User: The target is the bacterial Mth938-like domain-containing protein: MDEVRVGNYRFGEVEVDGRPFRRDLKIVRGRVREGWWRDRGHAVGEADLVDVIEARPAVLVLGTGASGLMRPDPGLEEALAAREIRLEALPSARAVERFNELCREMGAERVALAIHLTC
The starting binder is a nanobody, numbered sequentially along its chain: QVQLVESGGGLVQPGGRLRLSCAASGFTFSKAELQWYRQSPGTERELVAAIADDADGQDYGDSVKGRFTISRDNAKTTVYLEMNSLKPEDTATYYCSADWPRDQYWGRGTQVTVSS

Backbone model:
């Protein structure tokens, strides 16, 4: 399995392995899951992350939009920590860089990404 | 039934201005992120501007930043795009879009042509 790389983030677009995506997405165990929707548009709860939680990564990198406006629900970080998942919430450009760093350090199967591409 | 209807397009000279409107119905407008996209023939749709559900968060594509302004009026369930300093490169069909709750809805588009 080749290592996944995420790059060229810009407002409303991100590339994964050179292929452009224009909808919010997740990467779980190195595989892209396009079409990430949330019950509330600018909030994130456990119900939005079931597949991430089931994959049991060491870290979830959460891309919070171009200006960092998407918000984890109260208690999300604690719920993930109880499952030994560290949450790193960052503006989406930084989230892309951070995801790639962590994948290099600990392997793609231990890192998940959930990224909001717009605001 | 969700509806998004754009208006305000037209022909304008370079350096001109236009204001696009998008009237929305059939969903909880105040909780949706609204966007404007554009598309020229032979190209993929390009995200131009987006505005968050709280109206304090808005972002723009690099090619329009500083020239275009997105805004929303929740009482009128309408999203706007103010377009200033228009260039021939801005010629496109402009589409209104809304994300709510687990889907993306699209208008039919309005044509903007910037030509001498």
């Amino acid at each position: 399995m080749d290592e996944v790389r995420v790059g060229n983030y810009r407002f409303g677009e991100v590339e994964v392995d050179g292929r452009p995506f224009r909808r919010d997405l997740k990467i779980v165990r190195g595989r892209v899951r396009e079409g990430w929707w949330r019950d509330r548009g600018h909030a994130v709860g456990e119900a939005d992350l079931v597949d991430v939680i089931e994959a049991r990564p060491a870290v979830l990198v959460l891309g919070t939009g171009a200006s960092g406006l998407m918000r984890p629900d109260p208690g999300l970080e604690e719920a993930l920590a109880a499952r030994e998942i560290r949450l790193e919430a960052l503006p989406s450009a930084r989230a892309v860089e951070r995801f790639n760093e962590l994948c290099r350090e600990m392997g793609a199967e231990r890192v998940a990404l959930a990224i909001h591409l717009t605001c | 039934q969700v509806q998004l209807v754009e208006s305000g397009g037209g022909l304008v000279q370079p350096g001109g201005r236009l204001r696009l409107s998008c009237a929305a119905s059939g969903f909880t407008f105040s909780k949706a992120e609204l966007q404007w996209y554009r598309q020229s023939p032979g190209t993929e749709r390009e995200l131009v501007a987006a505005i968050a559900d709280d109206a304090d968060g808005q972002d723009y594509g690099d090619s329009v930043k500083g020239r275009f302004t997105i805004s929303r009026d929740n009482a009128k369930t309408t999203v706007y795009l103010e377009m200033n300093s228009l260039k021939p490169e801005d010629t496109a069909t402009y589409y209104c879009s809304a994300d709510w709750p687990r889907d993306q809805y699209w208008g039919r588009g309005t044509q903007v042509t910037v030509s001498s």

Reply: All structures and binding outcomes here come from computational prediction, not measurement.

User: The binder's R102, in CDR3, rests against target W37. Does R102W enhance binding?

Reply: No, predicted binding falls sharply. No reliable pose emerges, so the new contacts are unknown. A rigid indole may not fit where the flexible arginine does. The starting design remains the template.

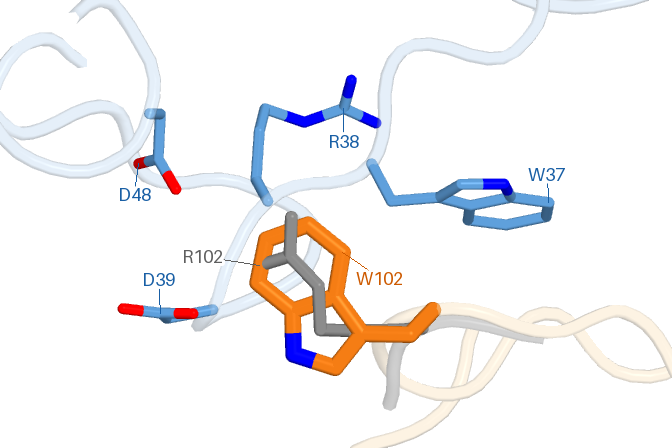
R102W laid onto the earlier pose near target W37, R38 and D39, with the old side chain gray, the new one orange and target residues blue. Throughout, dashed lines are the polar contacts of just the one model drawn; the text follows the consensus of the predictions, so the two can differ.

User: In CDR2, D59 lies against target F11 and hydrogen-bonds to S67. Would D59W compromise the hold?

Reply: Yes, the predicted hold is far weaker, and the pose is uncertain. Tryptophan probably sacrifices the bond to S67 while crowding F11.

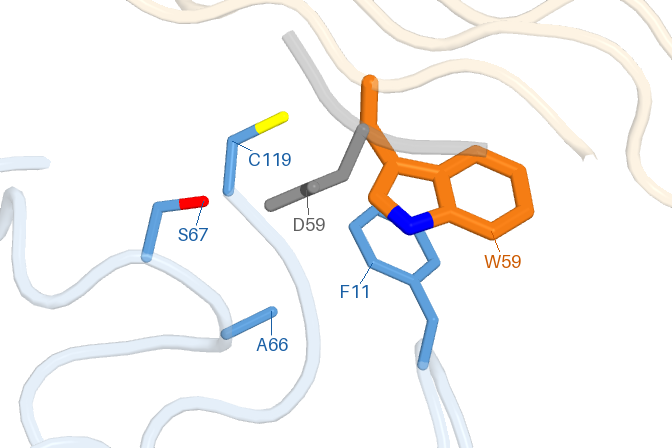
D59W near target F11, A66 and S67.

User: D103, in CDR3, only grazes target W37. Could D103E give a tighter hold?

Reply: No, the predicted hold stays similar. Glutamate also just brushes W37, so the same charge on a longer side chain seems to add nothing.

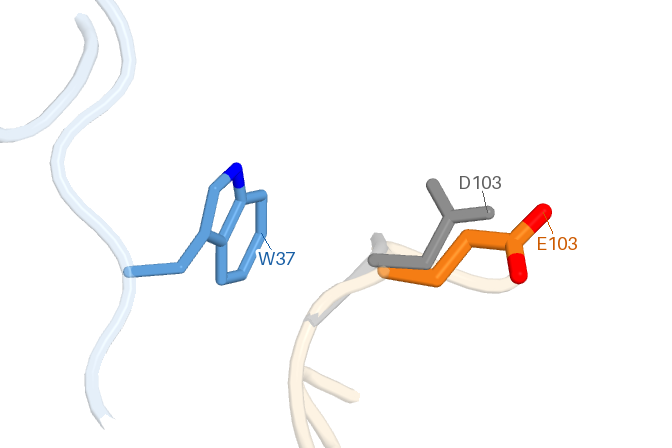
D103E beside target W37.

User: A50, in CDR2, sits against target F11. Does A50N enhance binding?

Reply: No, it greatly reduces predicted binding and leaves no dependable pose. A larger, polar amide may be hard to accommodate against that aromatic ring.

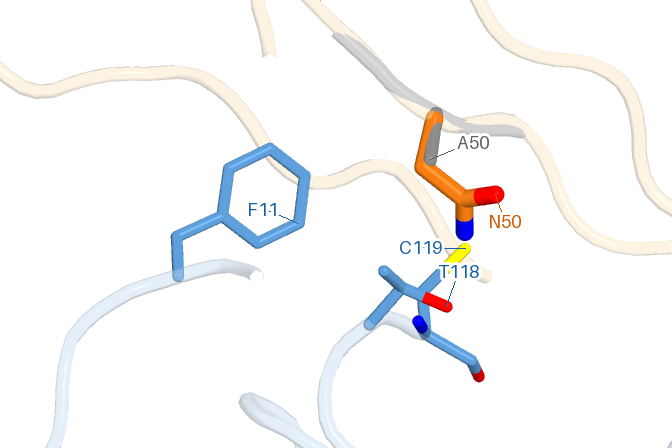
A50N laid onto the earlier pose near target F11, T118 and C119.

User: E33, in CDR1, hydrogen-bonds to target H42, H116 and T118 and leans on H42 and C119. Would E33F compromise the hold?

Reply: Yes, severely, according to the prediction, and the binder cannot be placed with confidence. A phenyl ring cannot make the carboxylate's hydrogen bonds, which probably anchor this polar patch.

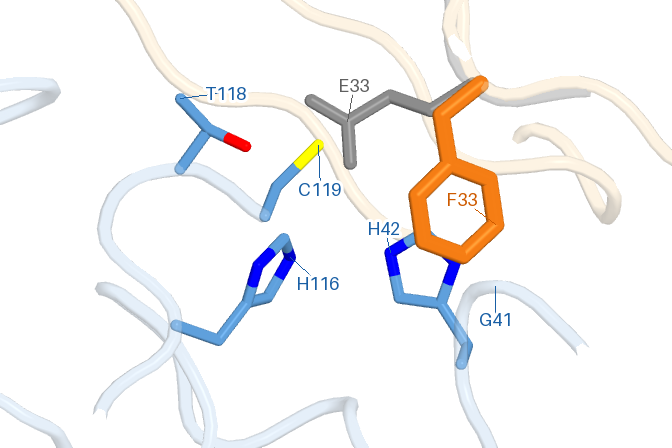
E33F laid onto the earlier pose near target H42, H116 and T118.

User: Back at the binder's A50, against target F11, could A50D give a tighter hold?

Reply: No, a far looser one is predicted, with no trustworthy pose. Burying a carboxylate beside F11 would cost it its hydration, and the added size may also matter.

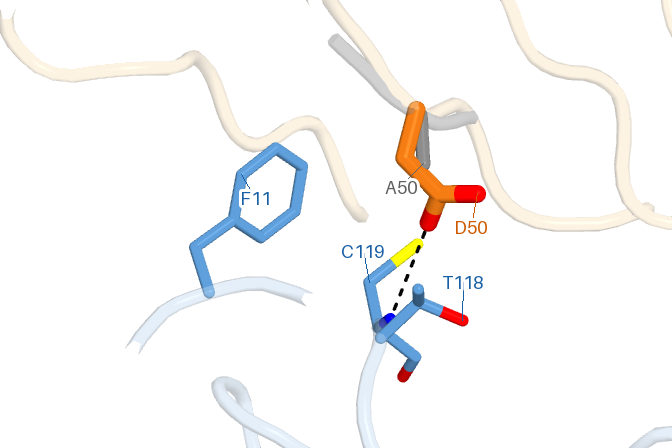
A50D near target F11, T118 and C119.

User: Does D103T, at the binder position that skims target W37, enhance binding?

Reply: No, predicted binding is essentially unaltered. Threonine makes the same glancing contact, suggesting that this peripheral position needs no negative charge.

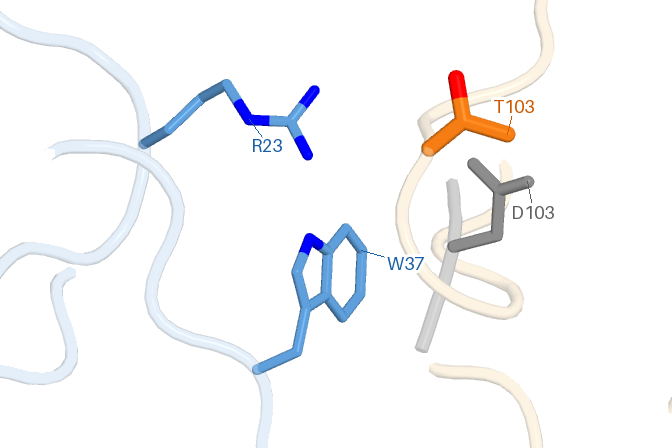
D103T near target R23 and W37.

User: Would A50E, replacing the methyl group that meets target F11, compromise the hold?

Reply: Yes, a large loss is predicted, and the pose is unresolved. Glutamate's extra reach apparently offers no escape from a snug, nonpolar contact.

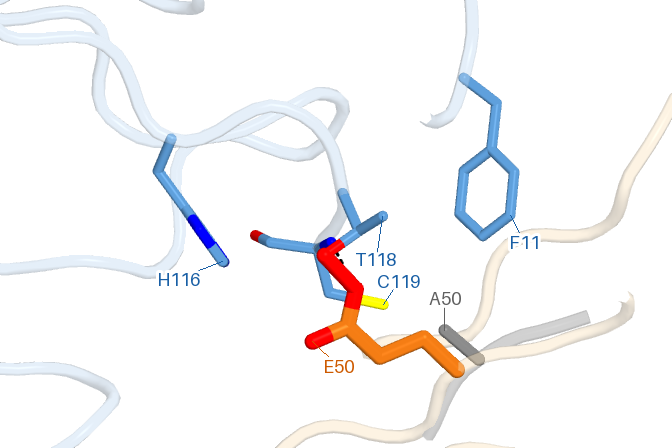
A50E near target F11, H116 and T118.

User: D54, in CDR2, has only marginal contact with target R71. Could D54L give a tighter hold?

Reply: No, the predicted hold is about the same. Leucine settles against target H42, but this new contact brings no clear benefit, perhaps because the site is fairly exposed.

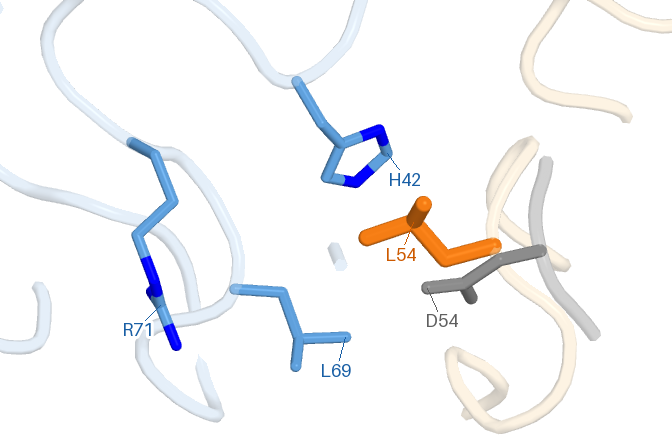
D54L near target H42, L69 and R71.

User: Does A50V, putting a branched hydrocarbon where alanine meets target F11, enhance binding?

Reply: No, predicted binding drops steeply, with no reliable pose. Since even a modest nonpolar side chain fares badly, the constraint looks like space rather than polarity alone.

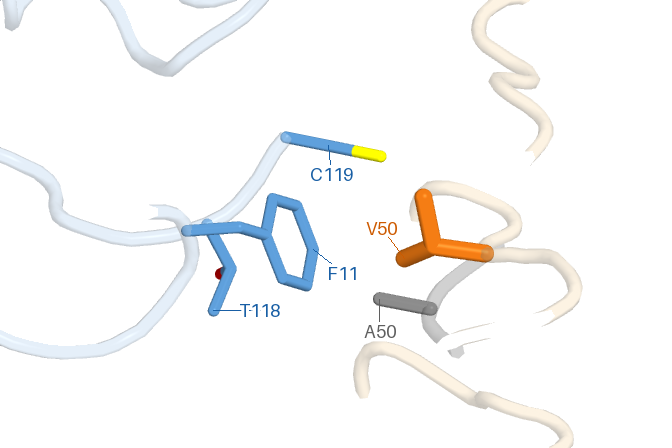
A50V near target F11, T118 and C119.

User: A52, in CDR2, nestles against target H42. Would A52D compromise the hold?

Reply: Yes, the predicted hold weakens, though less drastically than with A50V. The pose is uncertain, but another negative charge may be unwelcome among the binder's acidic E33, D53 and D54.

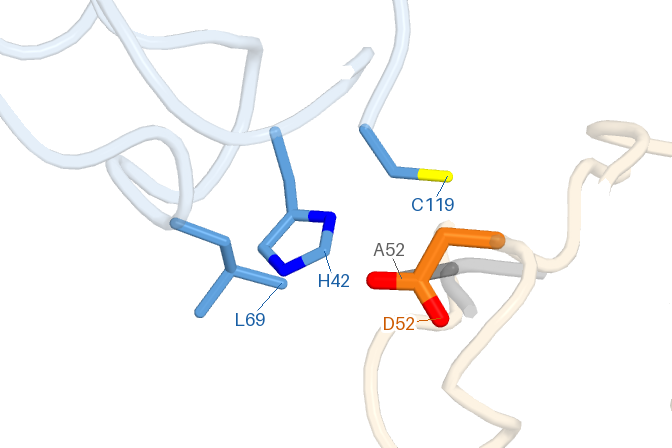
A52D near target H42, L69 and C119.

User: Could A50R, in place of the alanine against target F11, give a tighter hold?

Reply: No, the computed hold is much looser, and no convincing pose appears. Arginine can stack on aromatic rings, but amide, acidic, nonpolar and basic replacements all lose heavily here, which points to a lack of room. The template is still the starting design.

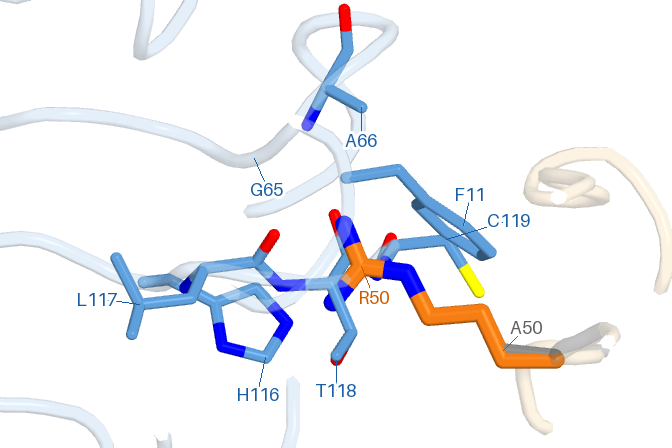
A50R laid onto the earlier pose near target F11, H116 and T118.

User: Does A52N, replacing the alanine that touches target H42, enhance binding?

Reply: Yes, it enhances predicted binding. N52 lies against target C119, while the binder's D53 gains contact with H42. Asparagine is about the size of aspartate, so charge rather than bulk probably explains the loss with A52D. This design becomes the template.

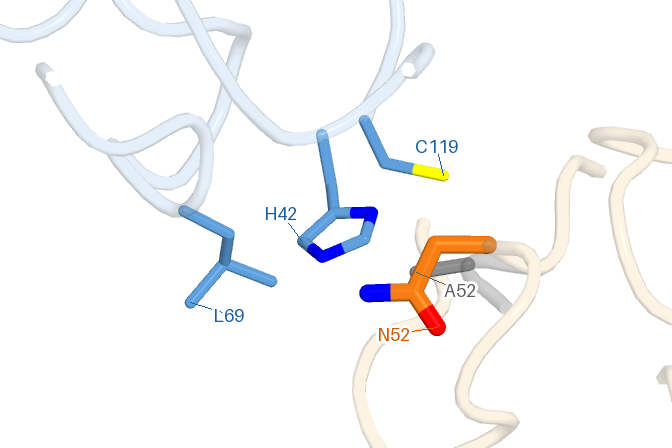
A52N near target H42, L69 and C119.

User: With N52 in place, would R102S, removing the arginine that rests on target W37, compromise the hold?

Reply: Unlikely; the hold is predicted to tighten greatly. S102 merely brushes target R23, and the gains appear elsewhere. The binder's K31 forms a salt bridge with target D39, and its D53 meets target G41 and hydrogen-bonds to that backbone. Meanwhile, binder N52 leaves C119, and binder D99 leaves W37.

Given the loss with tryptophan, a small residue here may let the binder settle into a better position. The template now carries A52N and R102S.

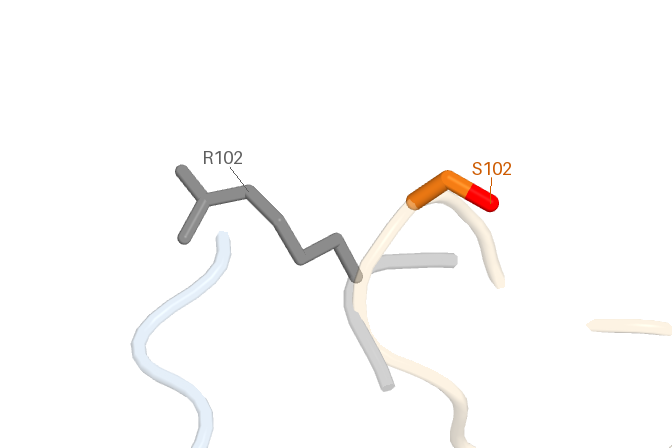
R102S, with the old binder laid onto the new pose and no target residue close enough to be drawn.

User: D53, in CDR2, now lies against target G41 and H42, hydrogen-bonding to both backbones and the H42 side chain. Could D53Y give a tighter hold?

Reply: No, a looser hold is predicted. Tyrosine reaches the backbone of target R38 with a hydrogen bond and rests on R40 and G41, while the binder's N52 takes over bonding to G41 and H42.

However, binder A50 loses F11, D54 loses H42, and D59 loses its bond to the S67 backbone. The large ring seems to shift CDR2 away from its other contacts, so the template keeps D53.

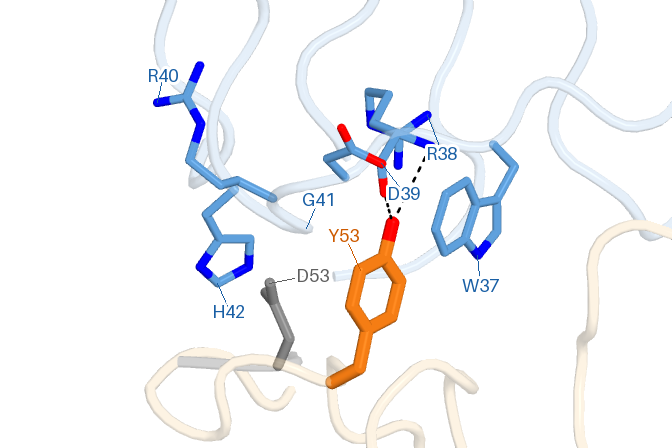
D53Y near target R38, R40, G41 and H42.

User: P101, in CDR3, sits against target W37. Does P101V enhance binding?

Reply: Yes, predicted binding improves. The backbones of V101 and S102 hydrogen-bond to target R23, replacing a bond from the binder's W100 backbone. Removing proline frees a backbone NH and relaxes the loop, which may matter more than the valine side chain itself. This substitution is carried forward.

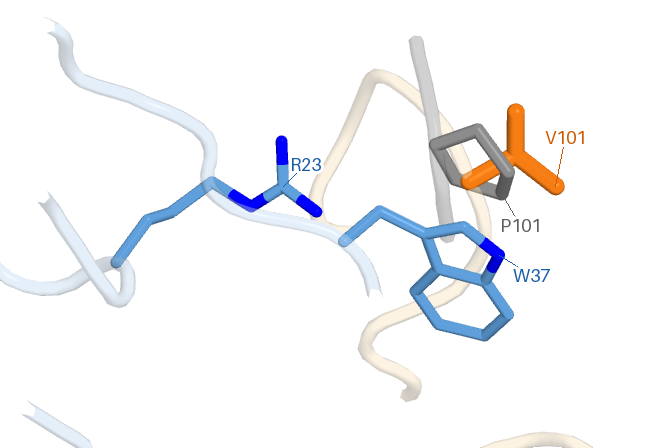
P101V near target R23 and W37.

User: Which design is best overall, and what does this target want from a binder?

Reply: The best combines A52N, R102S and P101V. It has a confidently modelled interface and far better predicted binding than the start: QVQLVESGGGLVQPGGRLRLSCAASGFTFSKAELQWYRQSPGTERELVAAINDDADGQDYGDSVKGRFTISRDNAKTTVYLEMNSLKPEDTATYYCSADWVSDQYWGRGTQVTVSS

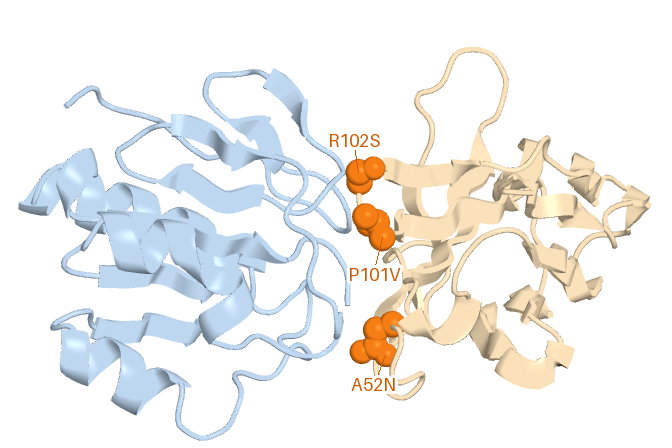
The final complex, with the target pale blue, the binder pale orange and the side chains that differ from the start as orange spheres.

The predictions favor a close fit around target F11, supplied by the binder's L47, A50 and D59, with alanine at 50 and D59 also bonding to target S67. They favor carboxylates at binder positions 33 and 53: E33 bonds to target T118, and D53 to G41 and H42. Position 52 does best with neutral asparagine.

In CDR3, they favor valine over proline at 101 and a small serine at 102, letting the backbone engage target R23 while W100 rests on target W37. Salt bridges join binder K31, E44 and D99 to target D39, R10 and R23, respectively, though no substitution tests them directly. Binder positions 54 and 103 appear tolerant of the changes tried.

The predictions argue against anything larger than alanine at 50, a negative charge at 52, and bulky aromatic rings at 33, 53, 59 or 102.